# Fitting a Minibinder to the Loops of a Nitrous Oxide Reduction Protein

How does a pair of helices hold on to a surface made mostly of loops? Loops leave backbone groups exposed to water, often right beside nonpolar side chains, and a binder has to make up for whatever water it displaces. That was the problem posed by our target, a nitrous oxide reduction protein from Bacillales.

Here is the target, possibly just one domain of the protein: MKKKIWLAGAMATSLLLSACGDKSFEARDINPATDICKICNMSVAAEKYAAQVALANGDYETFDDIGCLMEYYTKTDKKQIGEAFVKDFSGDTWVNVETAIYVSDKEISTPMSYGVIAFKTKEEAQQFIDSEGKGKVITFDEVKAMDWSGHA

And here is the starting minibinder, 65 residues long: SAAERARLEARLAELQRQFEEIEEDQREVFEYVRGGGPEAEYYEEYFVKALGELKKQIRAVEAQL

The predicted pose of the binder on its target:
């Protein structure tokens, strides 16, 4: 079978067309054996609490807690960030950090004790609150307002 | 005071050691329950709670230094 030889030419052309000022970023799979939280240096072991940033340069940063993502996000020049993602707590999908629905409560256990988790839909977030008896739905703007200002 | 700082630093070091030990235990249990299921979900929640509590205590000590 000799028909697989044209793979290189088609791939190069497609990449050039994609570079015409339209950048797309995708979340990647987490590997707990190799992925380390950029902020706390912990293994990203519990993926449903995790977050990641696709950097503008094509690299990635990973985080074991949404609070660690937010420490990074607020300190990092926005030009370096392509897109940030949070894991849907109830499912298997990565959600854009700005469109995700957040649930916050200091009584929600998270790997670094920030107490914020994310959902793809408000319905899933409300189901969590109803079943656990704790949490408040907040927006990404409200998450940003939760900075670690009291951190010594 | 130097004595108070030394006590806080010693406590911080012990808390950090406990944290690392539990994190290592988490990785070992994760390998045993790979592929998910009810037991995997239980142990995931258990370790998240244990690590989160220790991190809270670590932050409290760090704030005093």
């Amino acid at each position: 079978m000799k028909k697989k030889i044209w793979l290189a030419g088609a791939m190069a052309t497609s990449l050039l067309l994609s570079a015409c000022g339209d950048k797309s970023f995708e979340a990647r799979d987490i590997n707990p054996a190799t992925d380390i939280c950029k902020i706390c240096n912990m293994s990203v072991a519990a993926e449903k609490y995790a977050a990641q940033v696709a950097l503008a340069n094509g690299d990635y940063e990973t985080f074991d807690d949404i609070g660690c993502l937010m420490e990074y996000y607020t300190k990092t020049d926005k030009k370096q960030i392509g897109e940030a993602f949070v894991k849907d707590f109830s499912g298997d999908t990565w959600v854009n950090v700005e469109t995700a629905i957040y649930v916050s409560d200091k009584e929600i256990s998270t790997p670094m004790s920030y107490g914020v988790i994310a959902f793809k839909t408000k319905e899933e977030a409300q189901q969590f609150i109803d079943s656990e008896g704790k949490g408040k739905v907040i927006t990404f703007d409200e998450v940003k307002a939760m900075d670690w200002s009291g951190h010594a | 005071s130097a004595a108070e700082r030394a006590r806080l630093e010693a406590r911080l070091a012990e808390l950090q050691r406990q944290f690392e030990e539990i994190e290592e235990d988490q990785r070992e249990v994760f390998e045993y329950v790979r592929g998910g299921g009810p037991e995997a979900e239980y142990y995931e929640e258990y370790f998240v709670k244990a690590l989160g509590e220790l991190k809270k205590q670590i932050r409290a000590v760090e704030a005093q230094l």

Nothing was measured in a lab: a model computed the structures, and its rating of each interface decided the outcome. Every round began from the best design so far, which I'll call the parent. Residues belong to the binder unless I assign them to the target.

## Round 1: Phenylalanine 19 to histidine, glutamate 23 to threonine, phenylalanine 30 to tyrosine, leucine 51 to tyrosine

Predicted binding was reduced. Three mutations lay on the first helix and one on the second, and most put polar groups on formerly nonpolar side chains. Neither parent nor variant could be placed reliably on the target, so contacts offered no explanation.

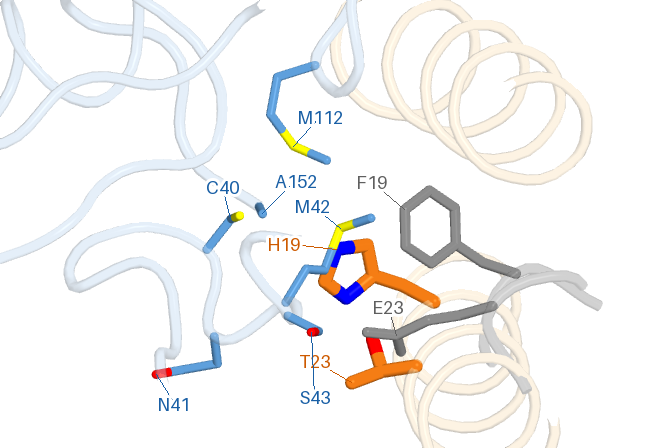
Phenylalanine 19 to histidine and glutamate 23 to threonine near target Met42, Ser43 and Met112, with old side chains gray, new ones orange and target residues blue. Here and below, any dashes link polar atoms that lie close in one sampled model; only those that persist from model to model count as bonds in the text.

## Round 2: Glutamine 26 to methionine, valine 48 to leucine, glycine 52 to proline

This variant was inferior by the score, and its placement remained uncertain. Proline lacks the backbone hydrogen that a helix relies on, so Pro52 may have disturbed the second helix, though it was never tested alone.

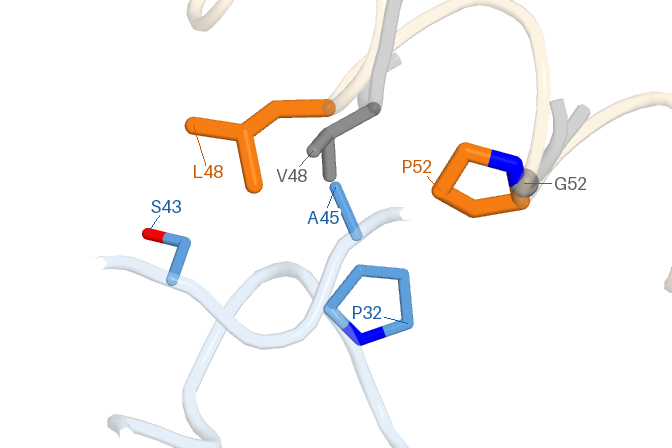
Valine 48 to leucine and glycine 52 to proline near target Pro32, Ser43 and Ala45, with the parent overlaid on the variant's pose.

## Round 3: Glutamine 26 to methionine

On its own, this mutation left predicted binding essentially unchanged and was not kept. Trading an amide for a thioether on the first helix produced no definite docking. The result pointed toward the other two mutations as the source of the previous loss.

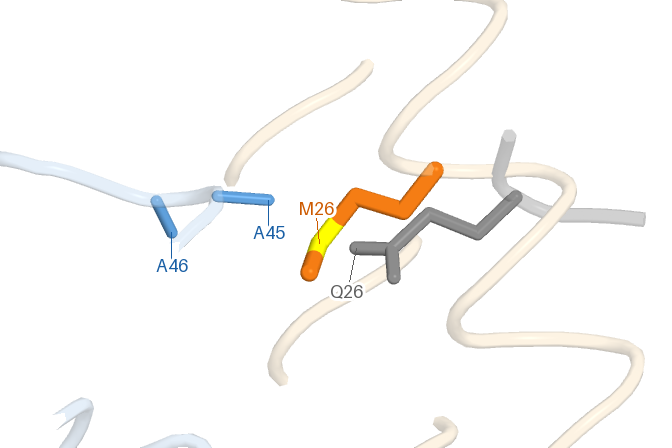
Glutamine 26 to methionine beside target Ala45 and Ala46.

## Round 4: Arginine 27 to serine, glutamate 41 to tryptophan, lysine 55 to tyrosine

Predicted affinity fell. The binder gave up three charged side chains and gained two aromatics on its second helix. Without a trustworthy complex, I can't assign a cause.

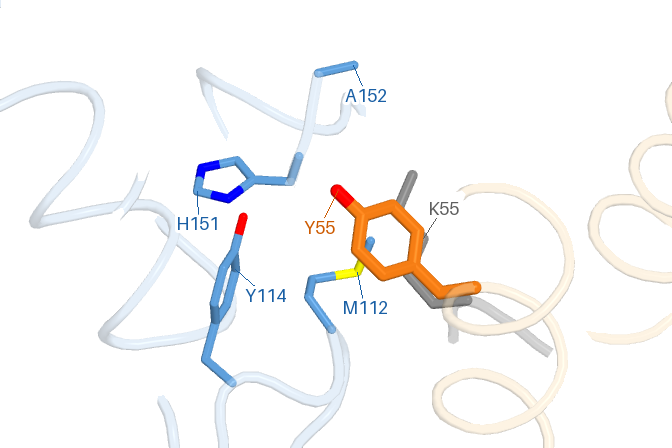
Lysine 55 to tyrosine near target Met112, Tyr114, His151 and Ala152.

## Round 5: Valine 48 to aspartate, glycine 52 to arginine, lysine 55 to arginine

These mutations were expected to reduce affinity. They left charges on successive turns of the second helix, which could have made that face costly to bury, but the docking was too uncertain to tell.

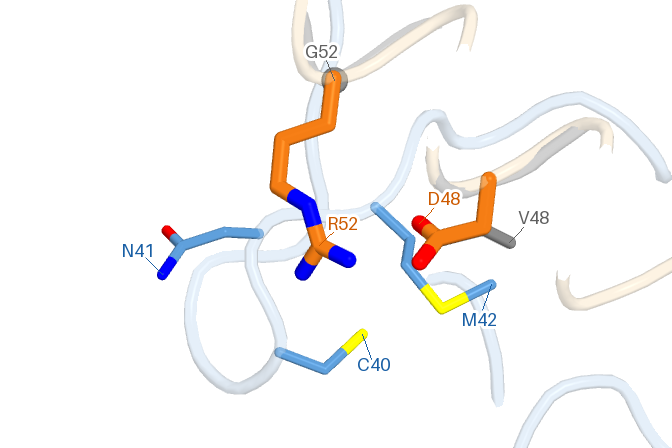
Valine 48 to aspartate and glycine 52 to arginine near target Cys40, Asn41 and Met42, with the parent overlaid on the variant's pose.

## Round 6: Glutamate 23 to glutamine, valine 48 to serine, lysine 56 to arginine

Predicted binding was again reduced. The first helix lost a charge and the second lost a small hydrophobic group, with no dependable contacts to interpret. The starting design remained the parent.

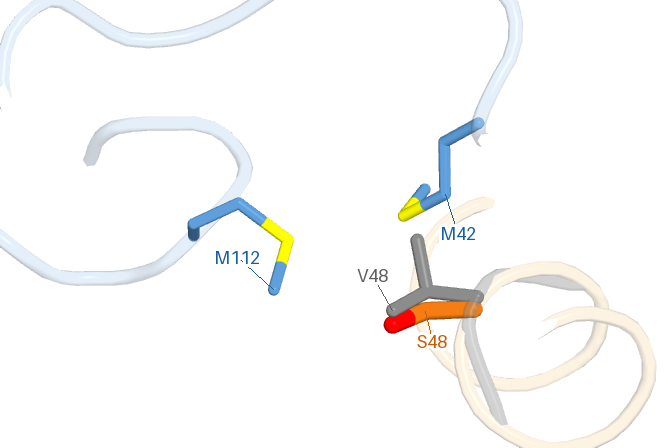
Valine 48 to serine near target Met42 and Met112, with the parent overlaid on the variant's pose.

## Round 7: Phenylalanine 19 to histidine

Predicted affinity stayed about level, so the parent stood. A smaller, more polar ring on the first helix was not enough to settle the binder in one place.

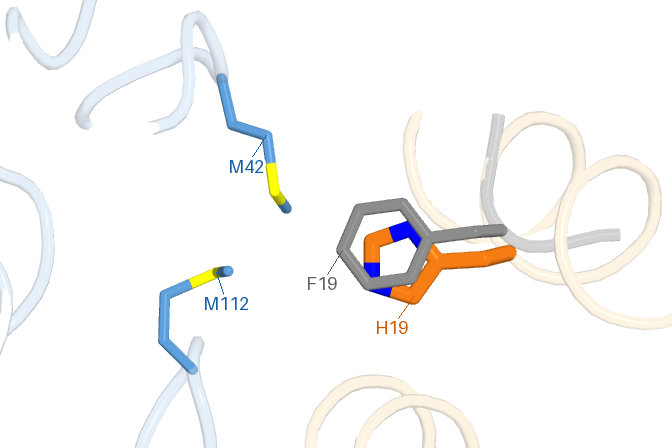
Phenylalanine 19 to histidine near target Met42 and Met112.

## Round 8: Phenylalanine 19 to histidine, glutamate 23 to asparagine, phenylalanine 30 to leucine

Predicted affinity rose sharply, and all three mutations entered the new parent. Now we had an interface to read. Along the first helix, His19 and Asn23 rested against target Met42, while Leu30 covered target Ala45. Asn23 also hydrogen-bonded to both the backbone and side chain of target Ser43.

A short, neutral amide plausibly suited that loop better than a longer carboxylate, and leucine may have allowed a closer approach than phenylalanine. Remember, though, that His19 alone had made no difference, and the others were never isolated. The credit belonged to the combination.

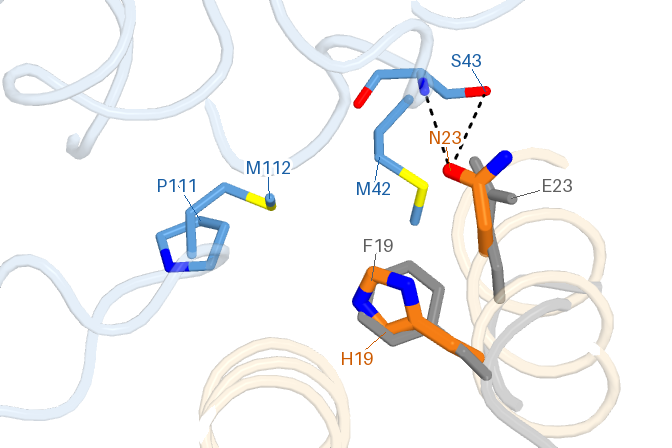
Glutamate 23 to asparagine and phenylalanine 19 to histidine with target Met42, Ser43, Pro111 and Met112.

## Round 9: Histidine 19 to leucine, asparagine 23 to glutamine, arginine 34 to tyrosine, lysine 55 to arginine

Predicted binding was greatly reduced, and the docking became uncertain again. Besides replacing His19 and Asn23, this round removed two other hydrogen-bonding residues. Arg34, in the binder's loop, had reached the backbone of target Ile30, and Lys55 that of target Ala152. With so much disturbed at once, no single mutation could be blamed.

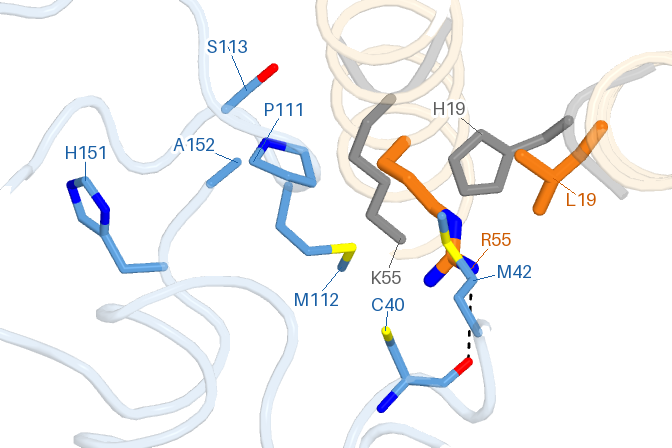
Lysine 55 to arginine and histidine 19 to leucine near target Met42, Pro111, Met112 and Ala152.

## Round 10: Glutamate 20 to arginine, asparagine 23 to glutamine, glutamate 31 to arginine, glycine 37 to aspartate

By the score, this variant was far inferior. Gln23 still lay against target Met42 but lost the hydrogen bonds to target Ser43. Arg20 and Arg31 gave up the glutamates' contacts with target Met42 and Ala33, while loop position 37 stayed uninvolved. Elsewhere, Arg27 left target Ala33 and Leu51 left target Pro111.

Glutamine's extra methylene may have carried the amide past its partners. Both variants replacing Asn23 with glutamine fared badly, although each had three other mutations.

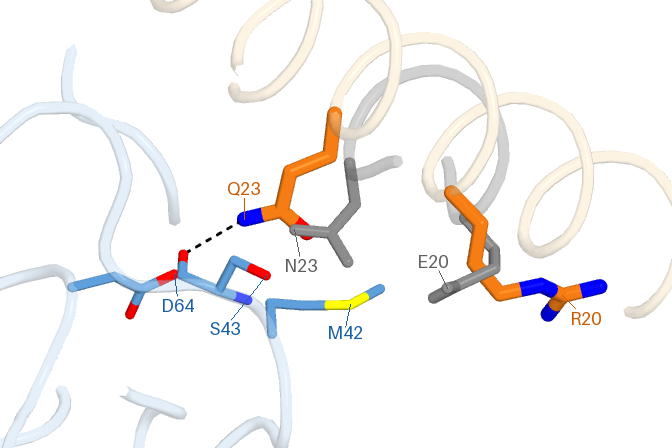
Asparagine 23 to glutamine and glutamate 20 to arginine with target Met42, Ser43 and Asp64.

## Round 11: Glutamate 41 to tryptophan

Predicted binding was about unchanged, and the mutation was set aside. Glu41, early in the second helix, had made no lasting contact. The indole only grazed target Lys48, presumably burying too little surface to matter.

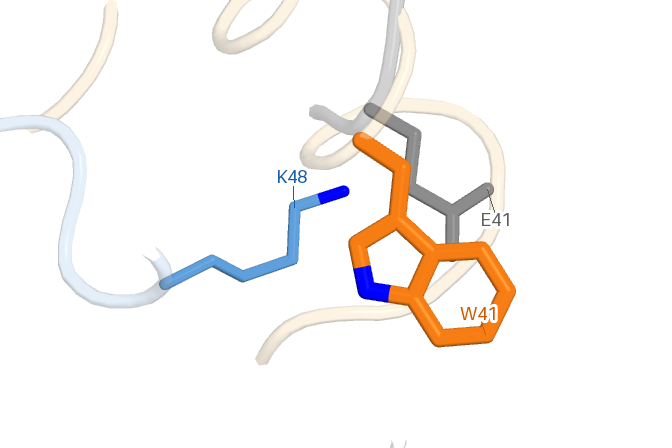
Glutamate 41 to tryptophan beside target Lys48.

## Round 12: Glutamine 26 to methionine, arginine 34 to proline, glutamate 41 to tryptophan, lysine 55 to methionine

Together these improved predicted binding, and the variant became the parent. Met26 spanned target Ala45 and Ala46, where glutamine had met only the first. Trp41 now lay against target Lys48, Ser90 and Gly91. Met55 kept contact with target Met112 and exchanged target Ala152, hydrogen bond included, for target Ser113. His19 gained a hydrogen bond to the backbone of target Pro111, and Glu20 and Asn23 settled against target Met42 and Ser43, respectively.

There were losses too: Pro34 abandoned target Ile30 and Pro32, and Lys56 left target Ser113. Better nonpolar packing may have outweighed them. Met26 and Trp41 had each been neutral alone, the former in the starting design, so their value here remained unresolved.

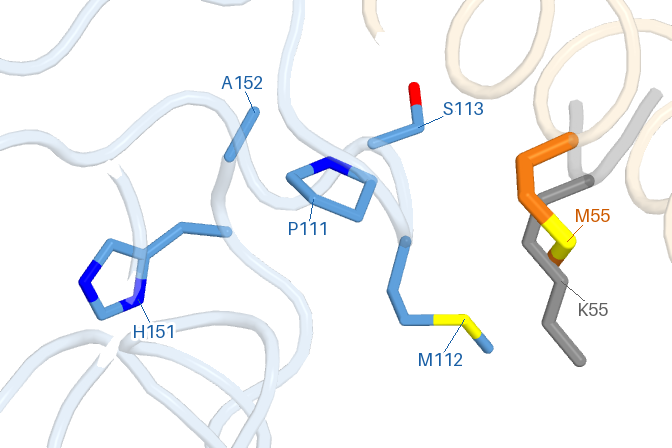
Lysine 55 to methionine with target Pro111, Met112, Ser113 and Ala152.

## Round 13: Arginine 27 to lysine, glycine 36 to proline, lysine 49 to isoleucine, glycine 52 to lysine

Predicted affinity fell steeply, leaving no reliable placement. Arg27 had rested on target Pro32, Ala33 and Ser43, while the other three only brushed the surface. Gly52 faced target Thr110, Pro111 and Ser113, where lysine may have lacked room. Proline could also have strained the binder's loop.

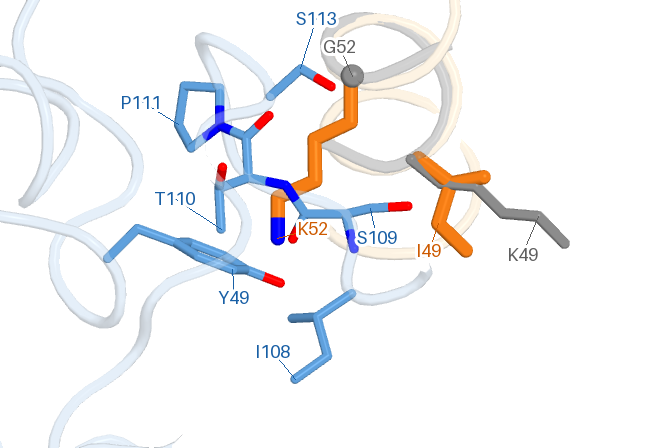
Glycine 52 to lysine and lysine 49 to isoleucine near target Ser109, Thr110, Pro111 and Ser113, with the variant overlaid on the parent's pose.

## Round 14: Glutamate 31 to arginine

This charge reversal left predicted affinity about the same and was not retained. Either side chain leaned on target Ala33 from the first helix, and a methyl group has little reason to prefer one charge. That suggested Arg31 alone had not caused the loss in round 10, although the parent had since changed.

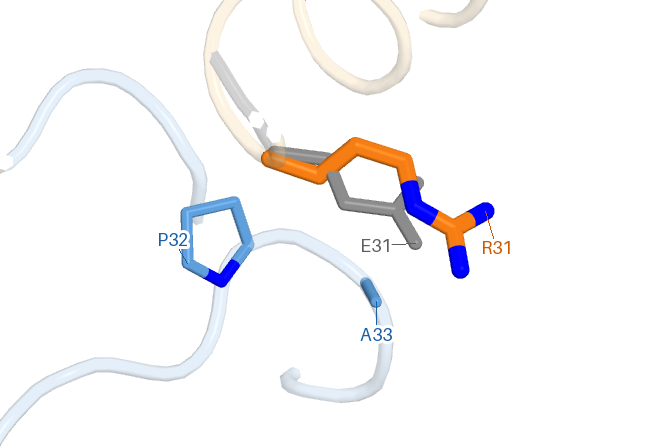
Glutamate 31 to arginine beside target Pro32 and Ala33.

## Round 15: Glutamate 20 to tyrosine

This mutation was expected to enhance affinity, and it was carried forward. Both side chains reached from the first helix to target Met42, but an aromatic face generally suits methionine's sulfur and methyl group better than a carboxylate does.

The effect also spread. Glu24 gained a hydrogen bond to target Ser43, and Glu44 gained one to the backbone of target Glu47. Asn23 kept only its backbone bond with target Ser43, and Arg27 left target Ala33. The gain belonged to Tyr20, though it may have acted partly through these shifts.

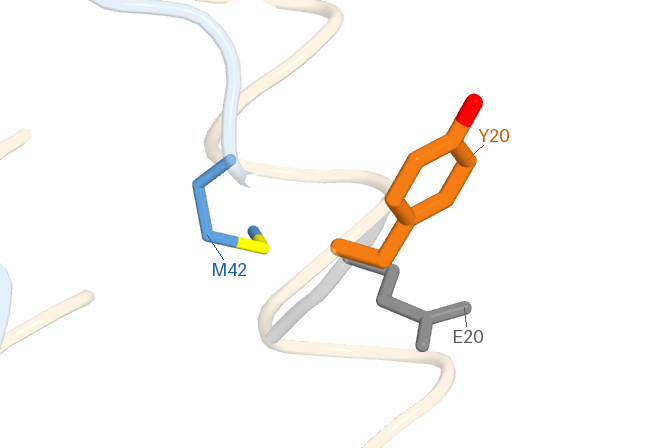
Glutamate 20 to tyrosine beside target Met42.

## Round 16: Arginine 27 to isoleucine, valine 48 to asparagine, lysine 49 to serine, arginine 59 to tyrosine

Predicted binding was severely reduced, and the binder's position became ambiguous. Val48 had nestled among target Tyr49, Ser109, Thr110 and Pro111, where a polar amide was probably costly to bury. Arg27 had touched target Pro32 and Ser43, and Arg59 had hydrogen-bonded to the backbone of target Met112, so replacing either could also have mattered.

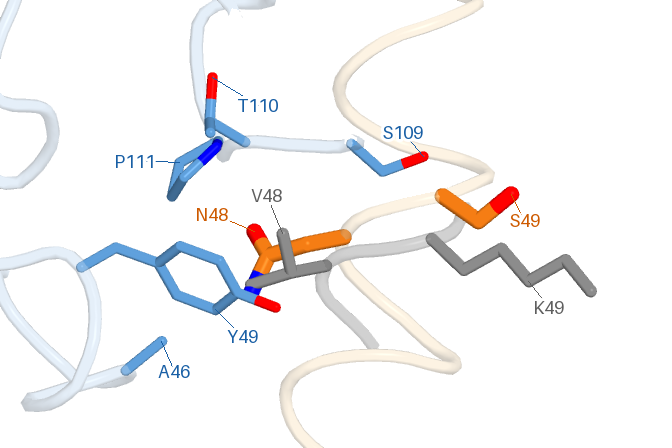
Valine 48 to asparagine and lysine 49 to serine near target Tyr49, Ser109, Thr110 and Pro111.

## Round 17: Tryptophan 41 to glutamine, glutamate 45 to tryptophan, leucine 51 to phenylalanine

These second-helix mutations were far inferior by the score. Neither Gln41 nor Trp45 held the target steadily, so the indole packing and Glu45's salt bridge to target Lys48 disappeared. Glu44 paired with that lysine instead, evidently without compensating.

Phe51 still met target Pro111, but Tyr20 came off target Met42 and Leu30 off target Ala45. Changing one helix had apparently shifted the other.

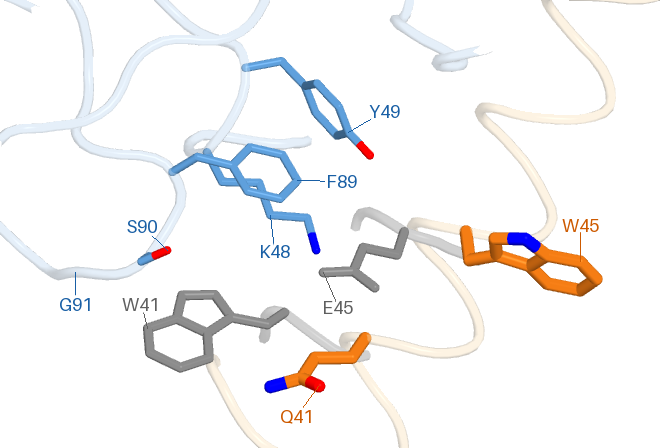
Tryptophan 41 to glutamine and glutamate 45 to tryptophan with target Lys48, Tyr49, Ser90 and Gly91.

## What the predictions favored

The best design came from round 15, with a confidently modelled interface and predicted binding far above the start. It carried His19, Tyr20, Asn23, Met26, Leu30, Pro34, Trp41 and Met55.

Here is its sequence: SAAERARLEARLAELQRQHYEINEDMREVLEYVPGGGPEAWYYEEYFVKALGELMKQIRAVEAQL

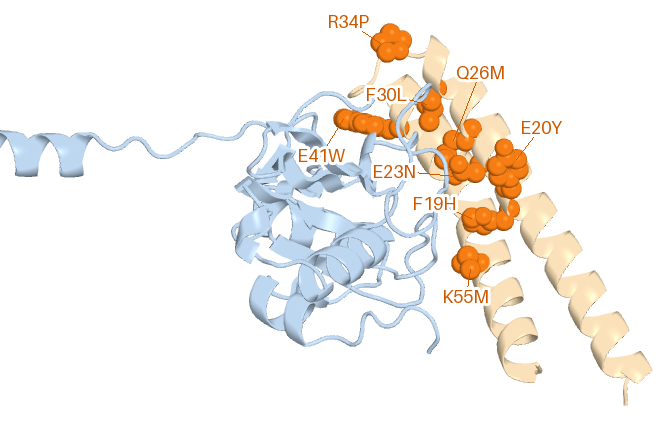
The final complex, with the target pale blue, the binder pale orange and side chains that differ from the start as orange spheres.

So what should you take away? On the first helix, the predictions favored rings at 19 and 20 around target Met42, with Tyr20 the only gain traced to a single mutation. They favored short Asn23 and polar Glu24 for hydrogen bonding to target Ser43, and aliphatic Met26 and Leu30 over the patch formed by target Ala45 and Ala46.

On the second helix, the favored design surrounded target Lys48 with aromatic Trp41 and acidic Glu44 and Glu45. Nonpolar Val48, Leu51 and Met55 followed the target loop from Ser109 to Ser113, while Lys56 and Arg59 donated hydrogen bonds to the target's backbone.

Position 31 tolerated either charge. The warnings all came from combined mutations, so hold them loosely: the predictions favored keeping the amide at 23 short, leaving Arg27 and Gly52 alone, avoiding polar residues at 48, and preserving the ring and salt bridge at target Lys48.